Researcher: The target is the epoxyqueuosine reductase QueH from an Omnitrophica bacterium.

Target sequence: MKLLVHTCCAPCAMSVFHETRKKNIRAIGFFYNPNIHPSNEFKKRETYTKYLFKKEKSLFIRHRSPAEEFFLITSIFPEAPARCEACWMLRLRKTAEFAKKKRFNAFTTTLLASPYQNHEKIKAIGEYLAKEQEIDFYYRDFRVFFKEAHAQARRDGVYCQNYCGCVFSMIEREEEKNKKAAGHRSQVTG

Starting minibinder: MTREEARRVADEVIRHPADMYEILKDLSDEDLEMVIEELKRSKKKSPEVRLGAIKFIRMQIKRR

Computed backbone of the complex, before any changes:
């Protein structure tokens, strides 16, 4: 089975490889993330993810990720949760279209490895796109591997980031720090 | 800042939208409002991309 893996970062991709190695699935990375800011964060995530796929002897596809495509989304949906849902749709639609055009058997996403994001919404988007593009969505709950994958990433010196990557989430995180000083807890968005 | 300086900042944001937080983070609210006005005047990129940048700047002003 040839599986196109939308890849947001190296630690989450390690969670996916935990499953695909066990099942002898040919996983091919697809890096399309117009939401990752600033440019040095994008480059850092791309670089570490490319290195991981090279270590796994797996192909890694870098797709153009112009930030303009993200800001088109936020011109309509500037606030969470709708911003994040539209961002997932943007990235996963591109992945599904590429997988169909290049005759992959299925697509999946490293976003399914995050315990901080709306897993059921990401799953529903993947299932919707499978019907829209007439290609299989490989669903697994990769969250079960999150802690081990991140622990291994830290041991290996792999970059482990602390936000989803988008400039809006950076500002929302700063606002939550201010509210935390005032005694409120906040929702992580991405 | 002068209007010319604000236009140069707006052009930089349009050219490098992934880096707009770093470009804008040290500007005063008054300077950010001038950058918003230059983004509104600009004909560069699609109106939706410019509006997305404006909405980010407004969120930054509102939240600090």
């Amino acid at each position: 089975m040839k599986l196109l893996v939308h890849t947001c970062c190296a630690p989450c991709a390690m969670s996916v490889f935990h499953e695909t190695r066990k099942k002898n699935i040919r996983a091919i990375g697809f890096f399309y993330n117009p939401n990752i800011h600033p440019s040095n964060e994008f480059k850092k995530r791309e670089t570490y993810t490319k290195y991981l796929f090279k270590k796994e002897k797996s192909l890694f596809i870098r797709h153009r990720s112009p930030a303009e495509e993200f800001f088109l989304i936020t011109s309509i949906f500037p606030e969470a949760p709708a911003r994040c849902e539209a961002c997932w749709m943007l990235r996963l639609r591109k992945t599904a279209e590429f997988a169909k055009k290049k005759r992959f058997n299925a697509f999946t996403t490293t976003l399914l490895a995050s315990p901080y994001q709306n897993h059921e919404k990401i799953k529903a988007i993947g299932e919707y796109l499978a019907k829209e593009q007439e290609i299989d969505f490989y669903y697994r709950d990769f969250r079960v591997f999150f802690k081990e994958a991140h622990a291994q990433a830290r041991r290996d010196g792999v970059y482990c980031q602390n936000y989803c990557g988008c400039v809006f989430s950076m500002i929302e995180r700063e606002e939550e720090k201010n509210k935390k000083a005032a005694g409120h807890r906040s929702q992580v968005t991405g | 800042m002068t209007r010319e300086e604000a236009r140069r900042v707006a052009d930089e944001v349009i050219r490098h939208p992934a880096d707009m937080y770093e470009i804008l983070k040290d500007l005063s609210d008054e300077d950010l409002e001038m950058v918003i006005e230059e983004l509104k005047r600009s004909k560069k990129k699609s109106p939706e991309v410019r509006l997305g940048a404006i909405k980010f700047i407004r969120m930054q002003i509102k939240r600090r």

Modeller: All structures and outcomes here are computed rather than measured, so real binding may differ.

Researcher: The first round changes the binder with D19S. Is that likely to make it stickier toward the target?

Modeller: No, likely far less sticky. Asp19, in a binder loop, hydrogen-bonds to the target's Ser39, including its backbone. With serine there, no reliable bound arrangement emerges. The shorter, uncharged side chain probably cannot replace the carboxylate as an anchor.

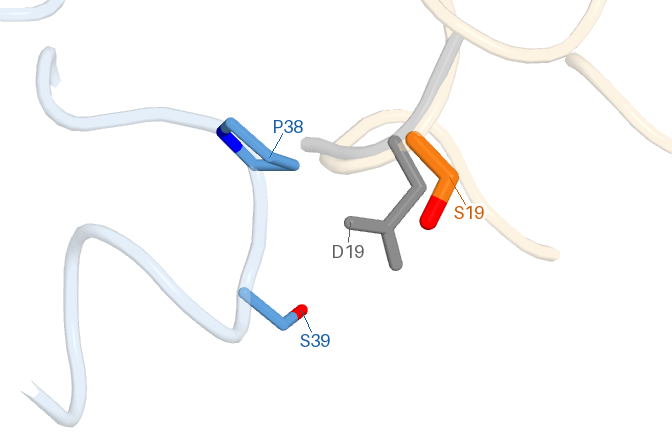
D19S near the target's Pro38 and Ser39, with the old side chain gray, the new one orange and target residues blue. These views use one predicted model apiece and draw its polar contacts as dashes; the discussion ignores those that don't recur across predictions.

Researcher: Do P17H, M20Y and F56I together raise, lower or preserve binding?

Modeller: They lower predicted binding sharply. In the parent sequence, our best design so far, Pro17 rests against the target's Ala67 and Phe71, Met20 against Phe71, and Phe56 against Val167, Phe168 and Ile171. The variant has no convincing placement, and any of these reshaped hydrophobic contacts could be responsible.

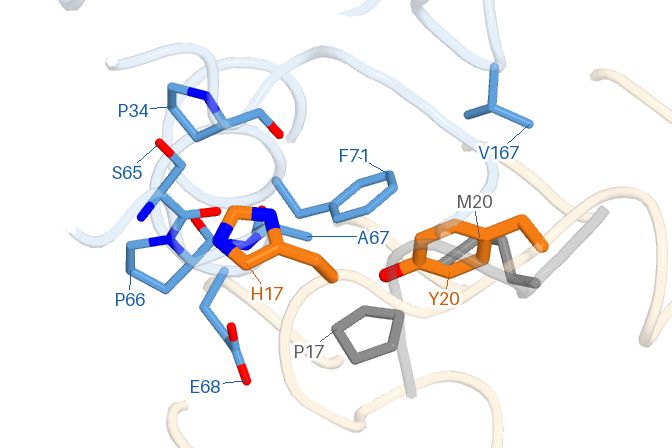
P17H and M20Y laid onto the parent's pose, near the target's Ala67, Glu68 and Phe71.

Researcher: Would M59Y hurt the binder's grip?

Modeller: No, it is predicted to improve it. Met59, on the binder's fourth helix, touches only the target's Phe168. Tyrosine also reaches Glu79, Ile171 and Glu172, and hydrogen-bonds to Glu172. A ring with a polar tip seems suited to this greasy patch with acidic edges. The binder's Lys62 gains a salt bridge to Glu79, though its Lys55 loses a hydrogen bond to the target's Ser75 backbone. M59Y joins the parent sequence.

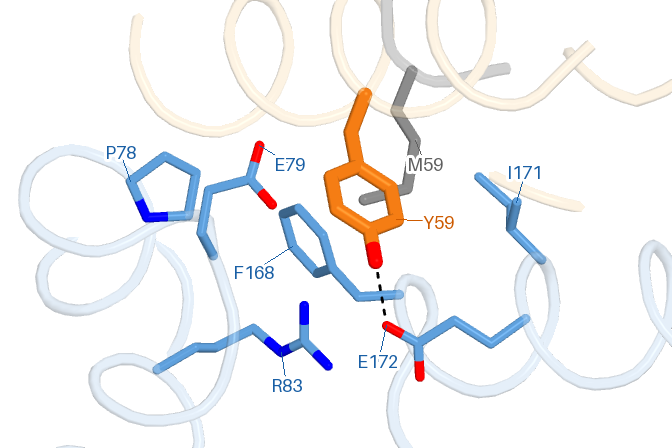
M59Y among the target's Glu79, Phe168, Ile171 and Glu172.

Researcher: I only want changes that improve binding. Does Q60R qualify?

Modeller: It doesn't; predicted binding is about flat. Arginine lies against the target's Ile171 just as glutamine does. The binder's Arg63 gains a salt bridge to the target's Glu79, while the binder's Glu22 loses touch with the target's Pro38. The parent keeps Gln60.

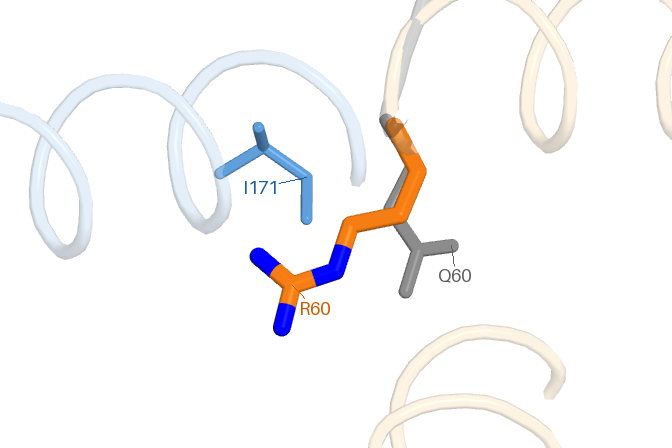
Q60R beside the target's Ile171.

Researcher: How would you sort Y59E: stronger binder, weaker binder or no change?

Modeller: A much weaker binder, by prediction. Glutamate gives up the tyrosine's packing and hydrogen bond, and puts a negative charge near the target's Glu79, which probably repels it. The binder's Gln60 also parts from the target's Ile171. Tyr59 stays.

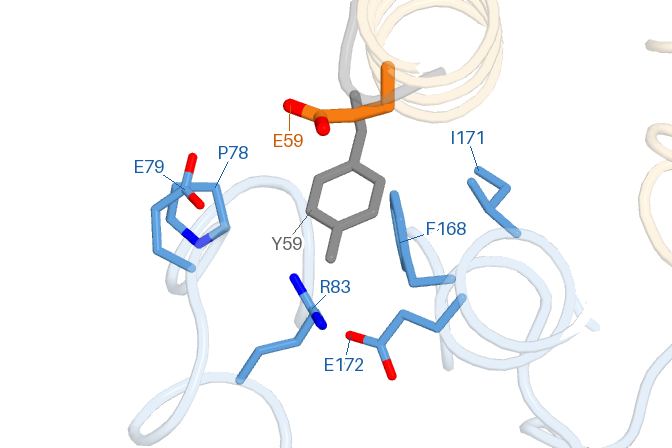
Y59E near the target's Glu79, Phe168 and Glu172.

Researcher: Are A18G, M20H and V49I together likely to make the binder stickier?

Modeller: No, likely much less sticky, and the contacts hardly explain it. Binder residue 18 still only grazes the target, residue 20 still meets the target's Phe71, and residue 49 its Glu68. Glycine might loosen the loop, or histidine might be too polar beside Phe71, but neither is tested alone.

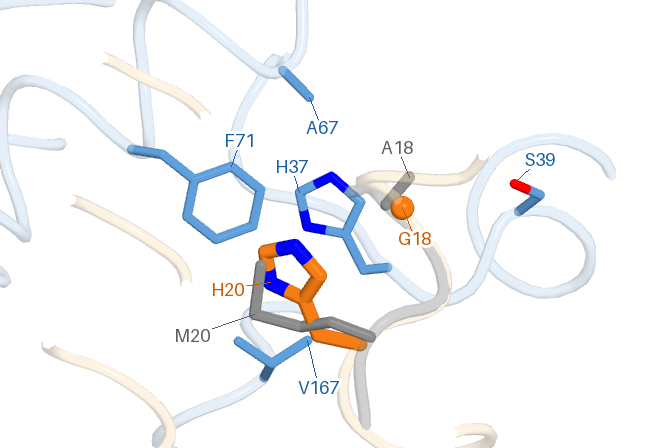
A18G and M20H near the target's His37, Ser39, Ala67 and Phe71.

Researcher: Does R63N raise, lower or preserve binding?

Modeller: It roughly preserves predicted binding. Arg63, near the binder's end, lies along the target's Ile171 and forms a salt bridge with Glu175, whereas asparagine scarcely reaches either. That bridge may be worth little because water competes for exposed charges. With no gain, Arg63 remains.

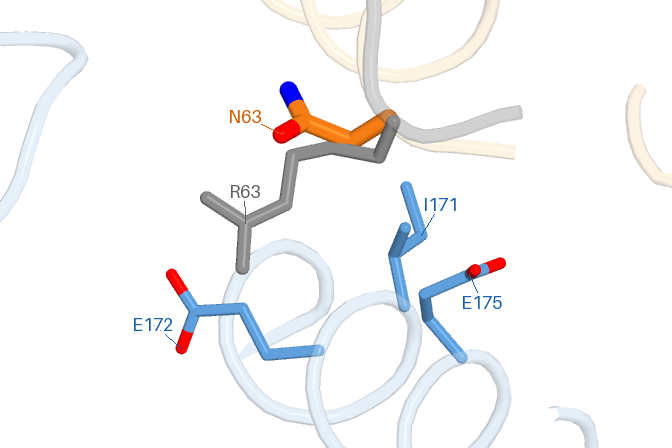
R63N near the target's Ile171 and Glu175.

Researcher: Would combining P17F, E48R and F56Y hurt the grip?

Modeller: Yes, it is expected to weaken it greatly, leaving no dependable pose. The binder trades its rigid loop proline for a bulky ring, reverses a charge beside the target's Leu72, and adds a hydroxyl where Phe56 meets the target's hydrophobic Val167, Phe168 and Ile171. Their effects can't be separated.

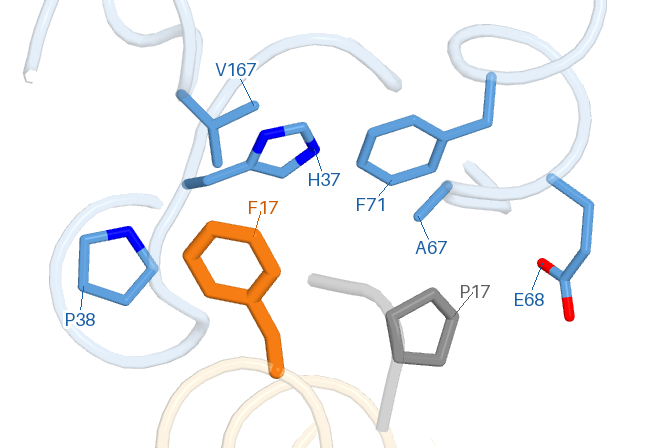
P17F laid onto the parent's pose, near the target's Ala67, Glu68 and Phe71.

Researcher: Does E48Q qualify as an improvement?

Modeller: It qualifies; predicted binding goes up. Glutamine keeps the contact with the target's Leu72, and new packing appears nearby: binder Pro17 with target Glu68, binder Val49 with Leu72, and binder Leu51 with Ser75. Removing a negative charge near Glu68 while keeping the side chain's shape may let the helix settle better. E48Q is carried forward.

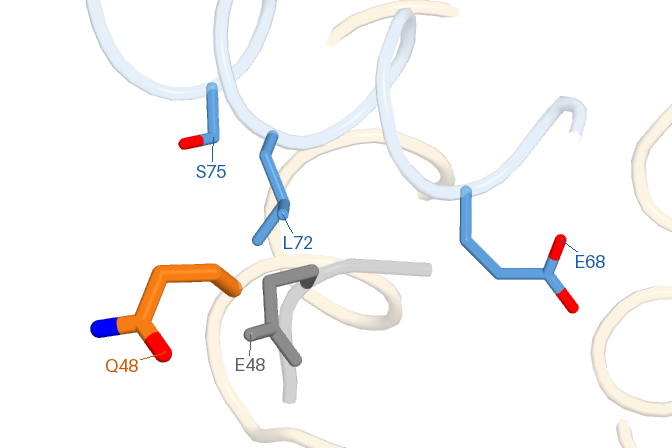
E48Q near the target's Glu68, Leu72 and Ser75.

Researcher: Which bin does Q48Y fall into: stronger, weaker or unchanged?

Modeller: Weaker, in the prediction. Tyrosine still touches the target's Leu72, but the contacts just gained by the binder's Pro17, Val49 and Leu51 disappear. Being uncharged is apparently not enough, and the ring may be too bulky. Gln48 stays.

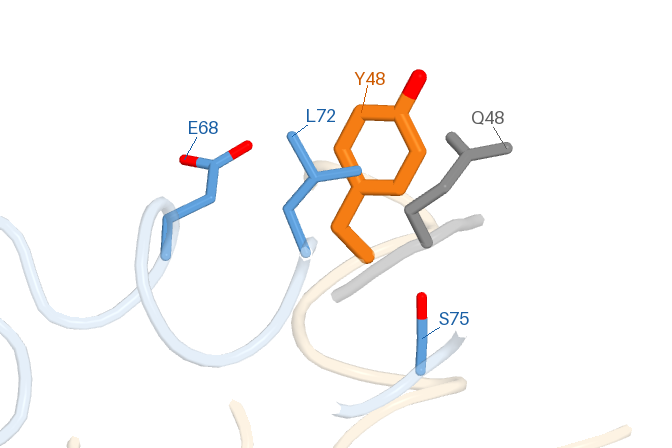
Q48Y near the target's Glu68, Leu72 and Ser75.

Researcher: Is a variant with A18E, G52A and R63N likely to be stickier?

Modeller: No, likely about unchanged. Binder residues 18 and 52 go from glancing contact to packing, Glu18 against the target's Ser39 and Ala52 against its Phe71 and Leu72. The binder's Phe56 also reaches Phe71. However, Asn63 loses the arginine's salt bridge, and the binder's Gln48, Leu51 and Lys55 each lose packing. Gains and losses seem to cancel, and the parent stands.

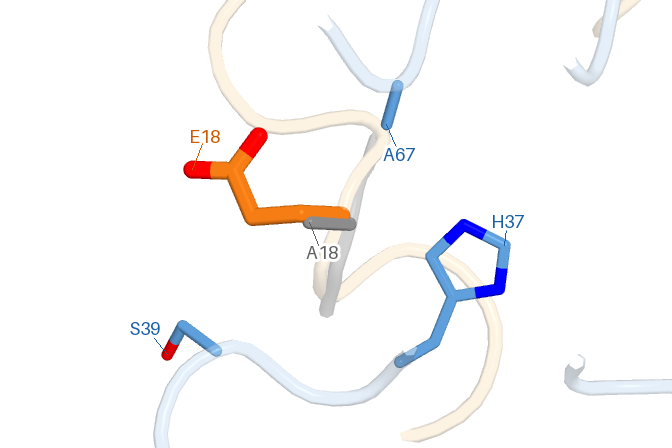
A18E near the target's His37, Ser39 and Ala67.

Researcher: Do A18H, E22M and K55Y raise, lower or preserve binding?

Modeller: They lower it greatly in the model. The binder's His18 reaches much further than alanine, contacting the target's Pro34 and Phe42 and hydrogen-bonding to the backbone of Ile36 and Ser65. Met22 keeps the contact with the target's Pro38. But Tyr55 lacks the hydrogen bond to the target's Ser75 backbone that Lys55 makes in this parent, along with its Pro78 contact. The binder shifts, and its Pro17 leaves the target's Glu68 and Phe71. New local contacts may not repay a disturbed overall fit.

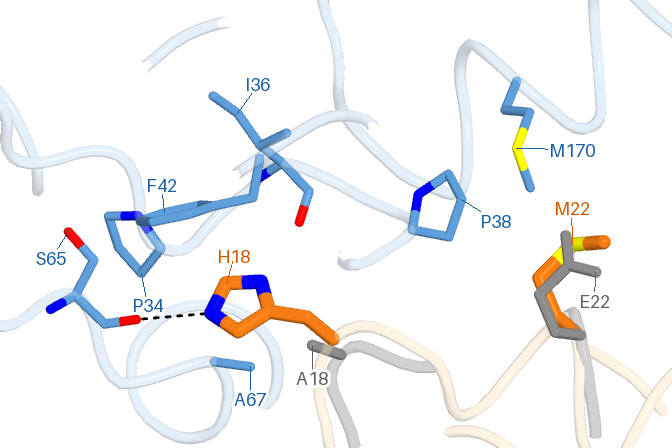
A18H and E22M near the target's Pro34, Ile36, Pro38, Phe42 and Ser65.

Researcher: Would P17R hurt the grip?

Modeller: Yes, it should weaken it severely, as the prediction no longer settles on a bound position. Pro17 nestles against the target's Ala67, Glu68 and Phe71. Arginine might seem a good partner for Glu68, but proline's compact ring probably both fits this surface and stiffens the loop carrying the binder's Asp19.

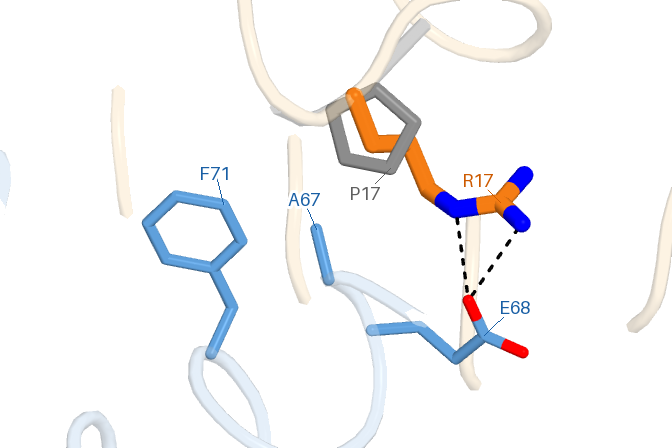
P17R near the target's Ala67, Glu68 and Phe71.

Researcher: Does Y59R make the cut as an improvement?

Modeller: It doesn't; computed binding falls a long way. Arginine forms salt bridges with the target's Glu79, Glu172 and Glu175, but sits close to its positive Arg83 and gives up the ring's packing on Phe168 and Ile171. The binder's Lys62 loses its own bridge to Glu79, and its Val49 and Arg60's predecessor, Gln60, lose packing too. Since either charge fares badly at 59, hydrophobic packing seems to matter more there.

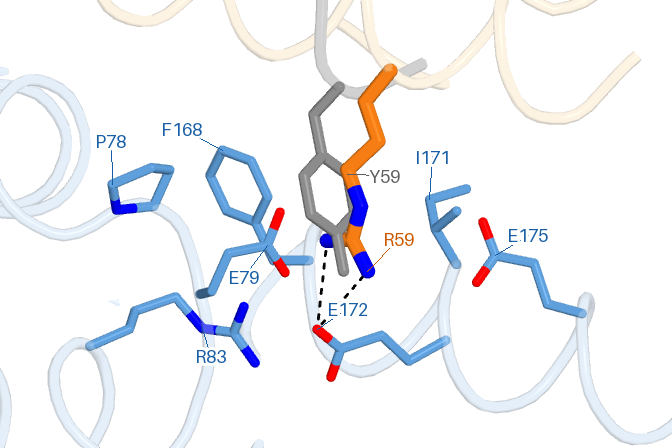
Y59R among the target's Glu79, Arg83, Phe168, Glu172 and Glu175.

Researcher: Is K45H a stronger binder, a weaker one or no change?

Modeller: A weaker binder is predicted. Lys45, in a binder loop, only brushes the target's Glu68, and histidine makes no lasting contact. The binder's Val49 also slips off the target's Leu72. The contacts say little, but losing a positive charge near Glu68 may matter. Lys45 is kept.

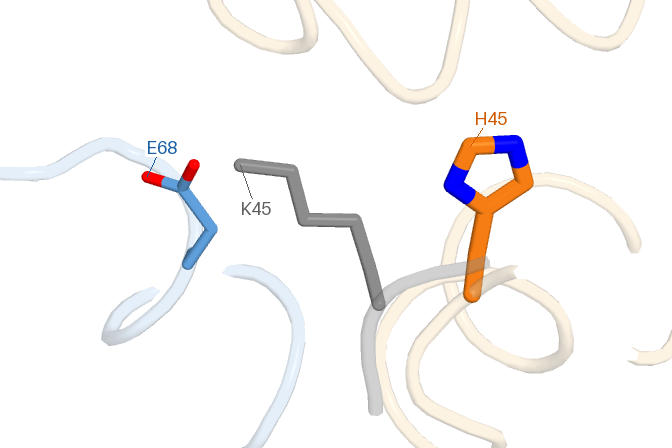
K45H near the target's Glu68.

Researcher: Are P17R, D19K and R63N together likely to add stickiness?

Modeller: No, the binder is likely far less sticky, with no trustworthy pose. P17R alone already has that effect, so we learn little about D19K, although it removes the aspartate that hydrogen-bonds to the target's Ser39. R63N alone is about neutral.

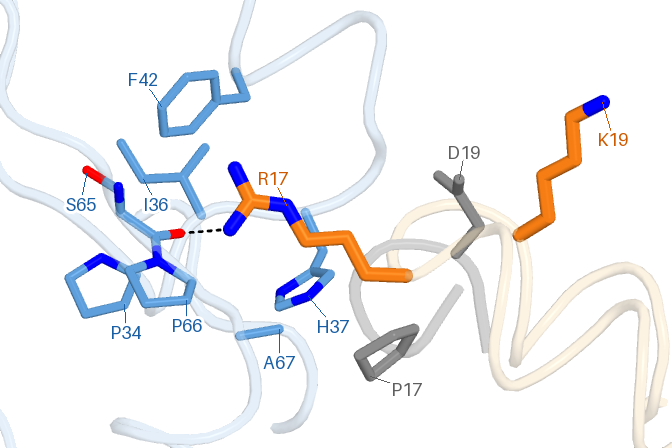
P17R and D19K near the target's Pro34, His37, Phe42 and Ala67.

Researcher: Do D29N, A53M and Q60R raise, lower or preserve binding?

Modeller: They raise predicted binding substantially. The binder's Ala53 has no steady contact, whereas methionine's long, flexible side chain reaches the target's Phe71. The backbone of binder Gly52 gains a hydrogen bond to the target's Thr74, and binder Lys45 now packs against Glu68, though binder Glu22 leaves Pro38. Residue 29 stays off the interface, and Arg60 keeps the Ile171 contact. Met53 is a plausible contributor, since Q60R was neutral in an earlier parent, but no variant isolates it. All three enter the parent sequence.

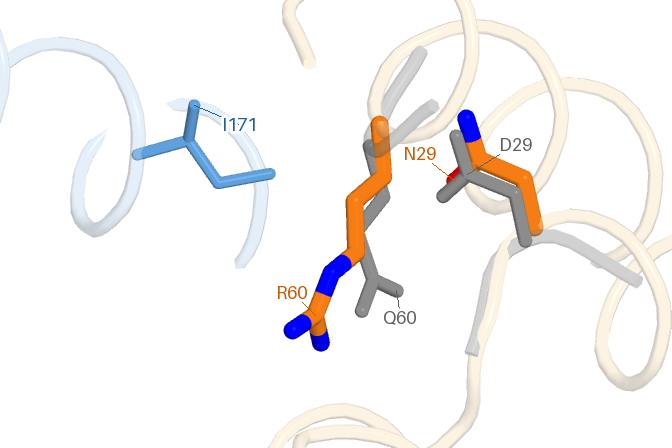
Q60R and D29N, with the target's Ile171.

Researcher: Would Y21Q, F56E and R60K hurt the grip?

Modeller: Yes, they are expected to weaken it. The binder's Tyr21 covers the target's Met170 and Ile171, while glutamine meets Val167 instead. Glu56 keeps Val167 and Phe168 but loses Ile171, and Lys60 barely reaches Ile171. The hydrogen bond from binder Gly52 goes too, despite some new packing elsewhere. Uncovering Ile171 and placing a charge on a hydrophobic patch may both cost, though the changes can't be judged separately. The parent stays.

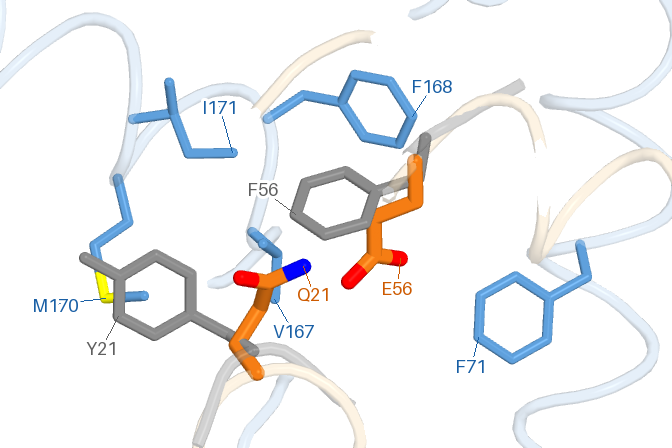
F56E and Y21Q near the target's Val167, Phe168, Met170 and Ile171.

Researcher: Which design is best overall?

Modeller: The one carrying D29N, E48Q, A53M, M59Y and Q60R. Its interface is confidently modelled, and it is predicted to bind far better than the start.

Final sequence: MTREEARRVADEVIRHPADMYEILKDLSNEDLEMVIEELKRSKKKSPQVRLGMIKFIRYRIKRR

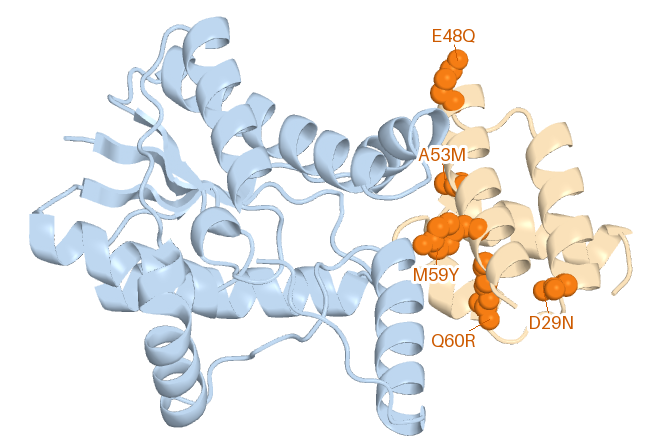
The final complex, with the target pale blue, the binder pale orange and side chains that differ from the start as orange spheres.

Researcher: What does this target want from a binder?

Modeller: The predictions favor a loop with compact, rigid Pro17 against the target's Ala67, Glu68 and Phe71, and Asp19 hydrogen-bonding to its Ser39. They also favor covering two hydrophobic patches: binder Met20 and Met53 on Phe71, and binder Tyr21, Phe56 and Tyr59 across Val167, Phe168, Met170 and Ile171. The evidence is clearest at 59, where an aromatic ring with a hydroxyl also serves the target's Glu172. The others were only changed in combination.

Around those patches, the predictions prefer a positive Lys45 by the target's Glu68 and a neutral, moderately sized Gln48, although its own Leu72 contact does not persist in the final model. The binder's Lys55 and Gly52 hydrogen-bond to the target's Ser75 and Thr74, while its positions 60 and 63 look more tolerant. The predictions argue against replacing Pro17 or Asp19, putting a bulky ring at 48, or placing either charge at 59, even when it brings new salt bridges.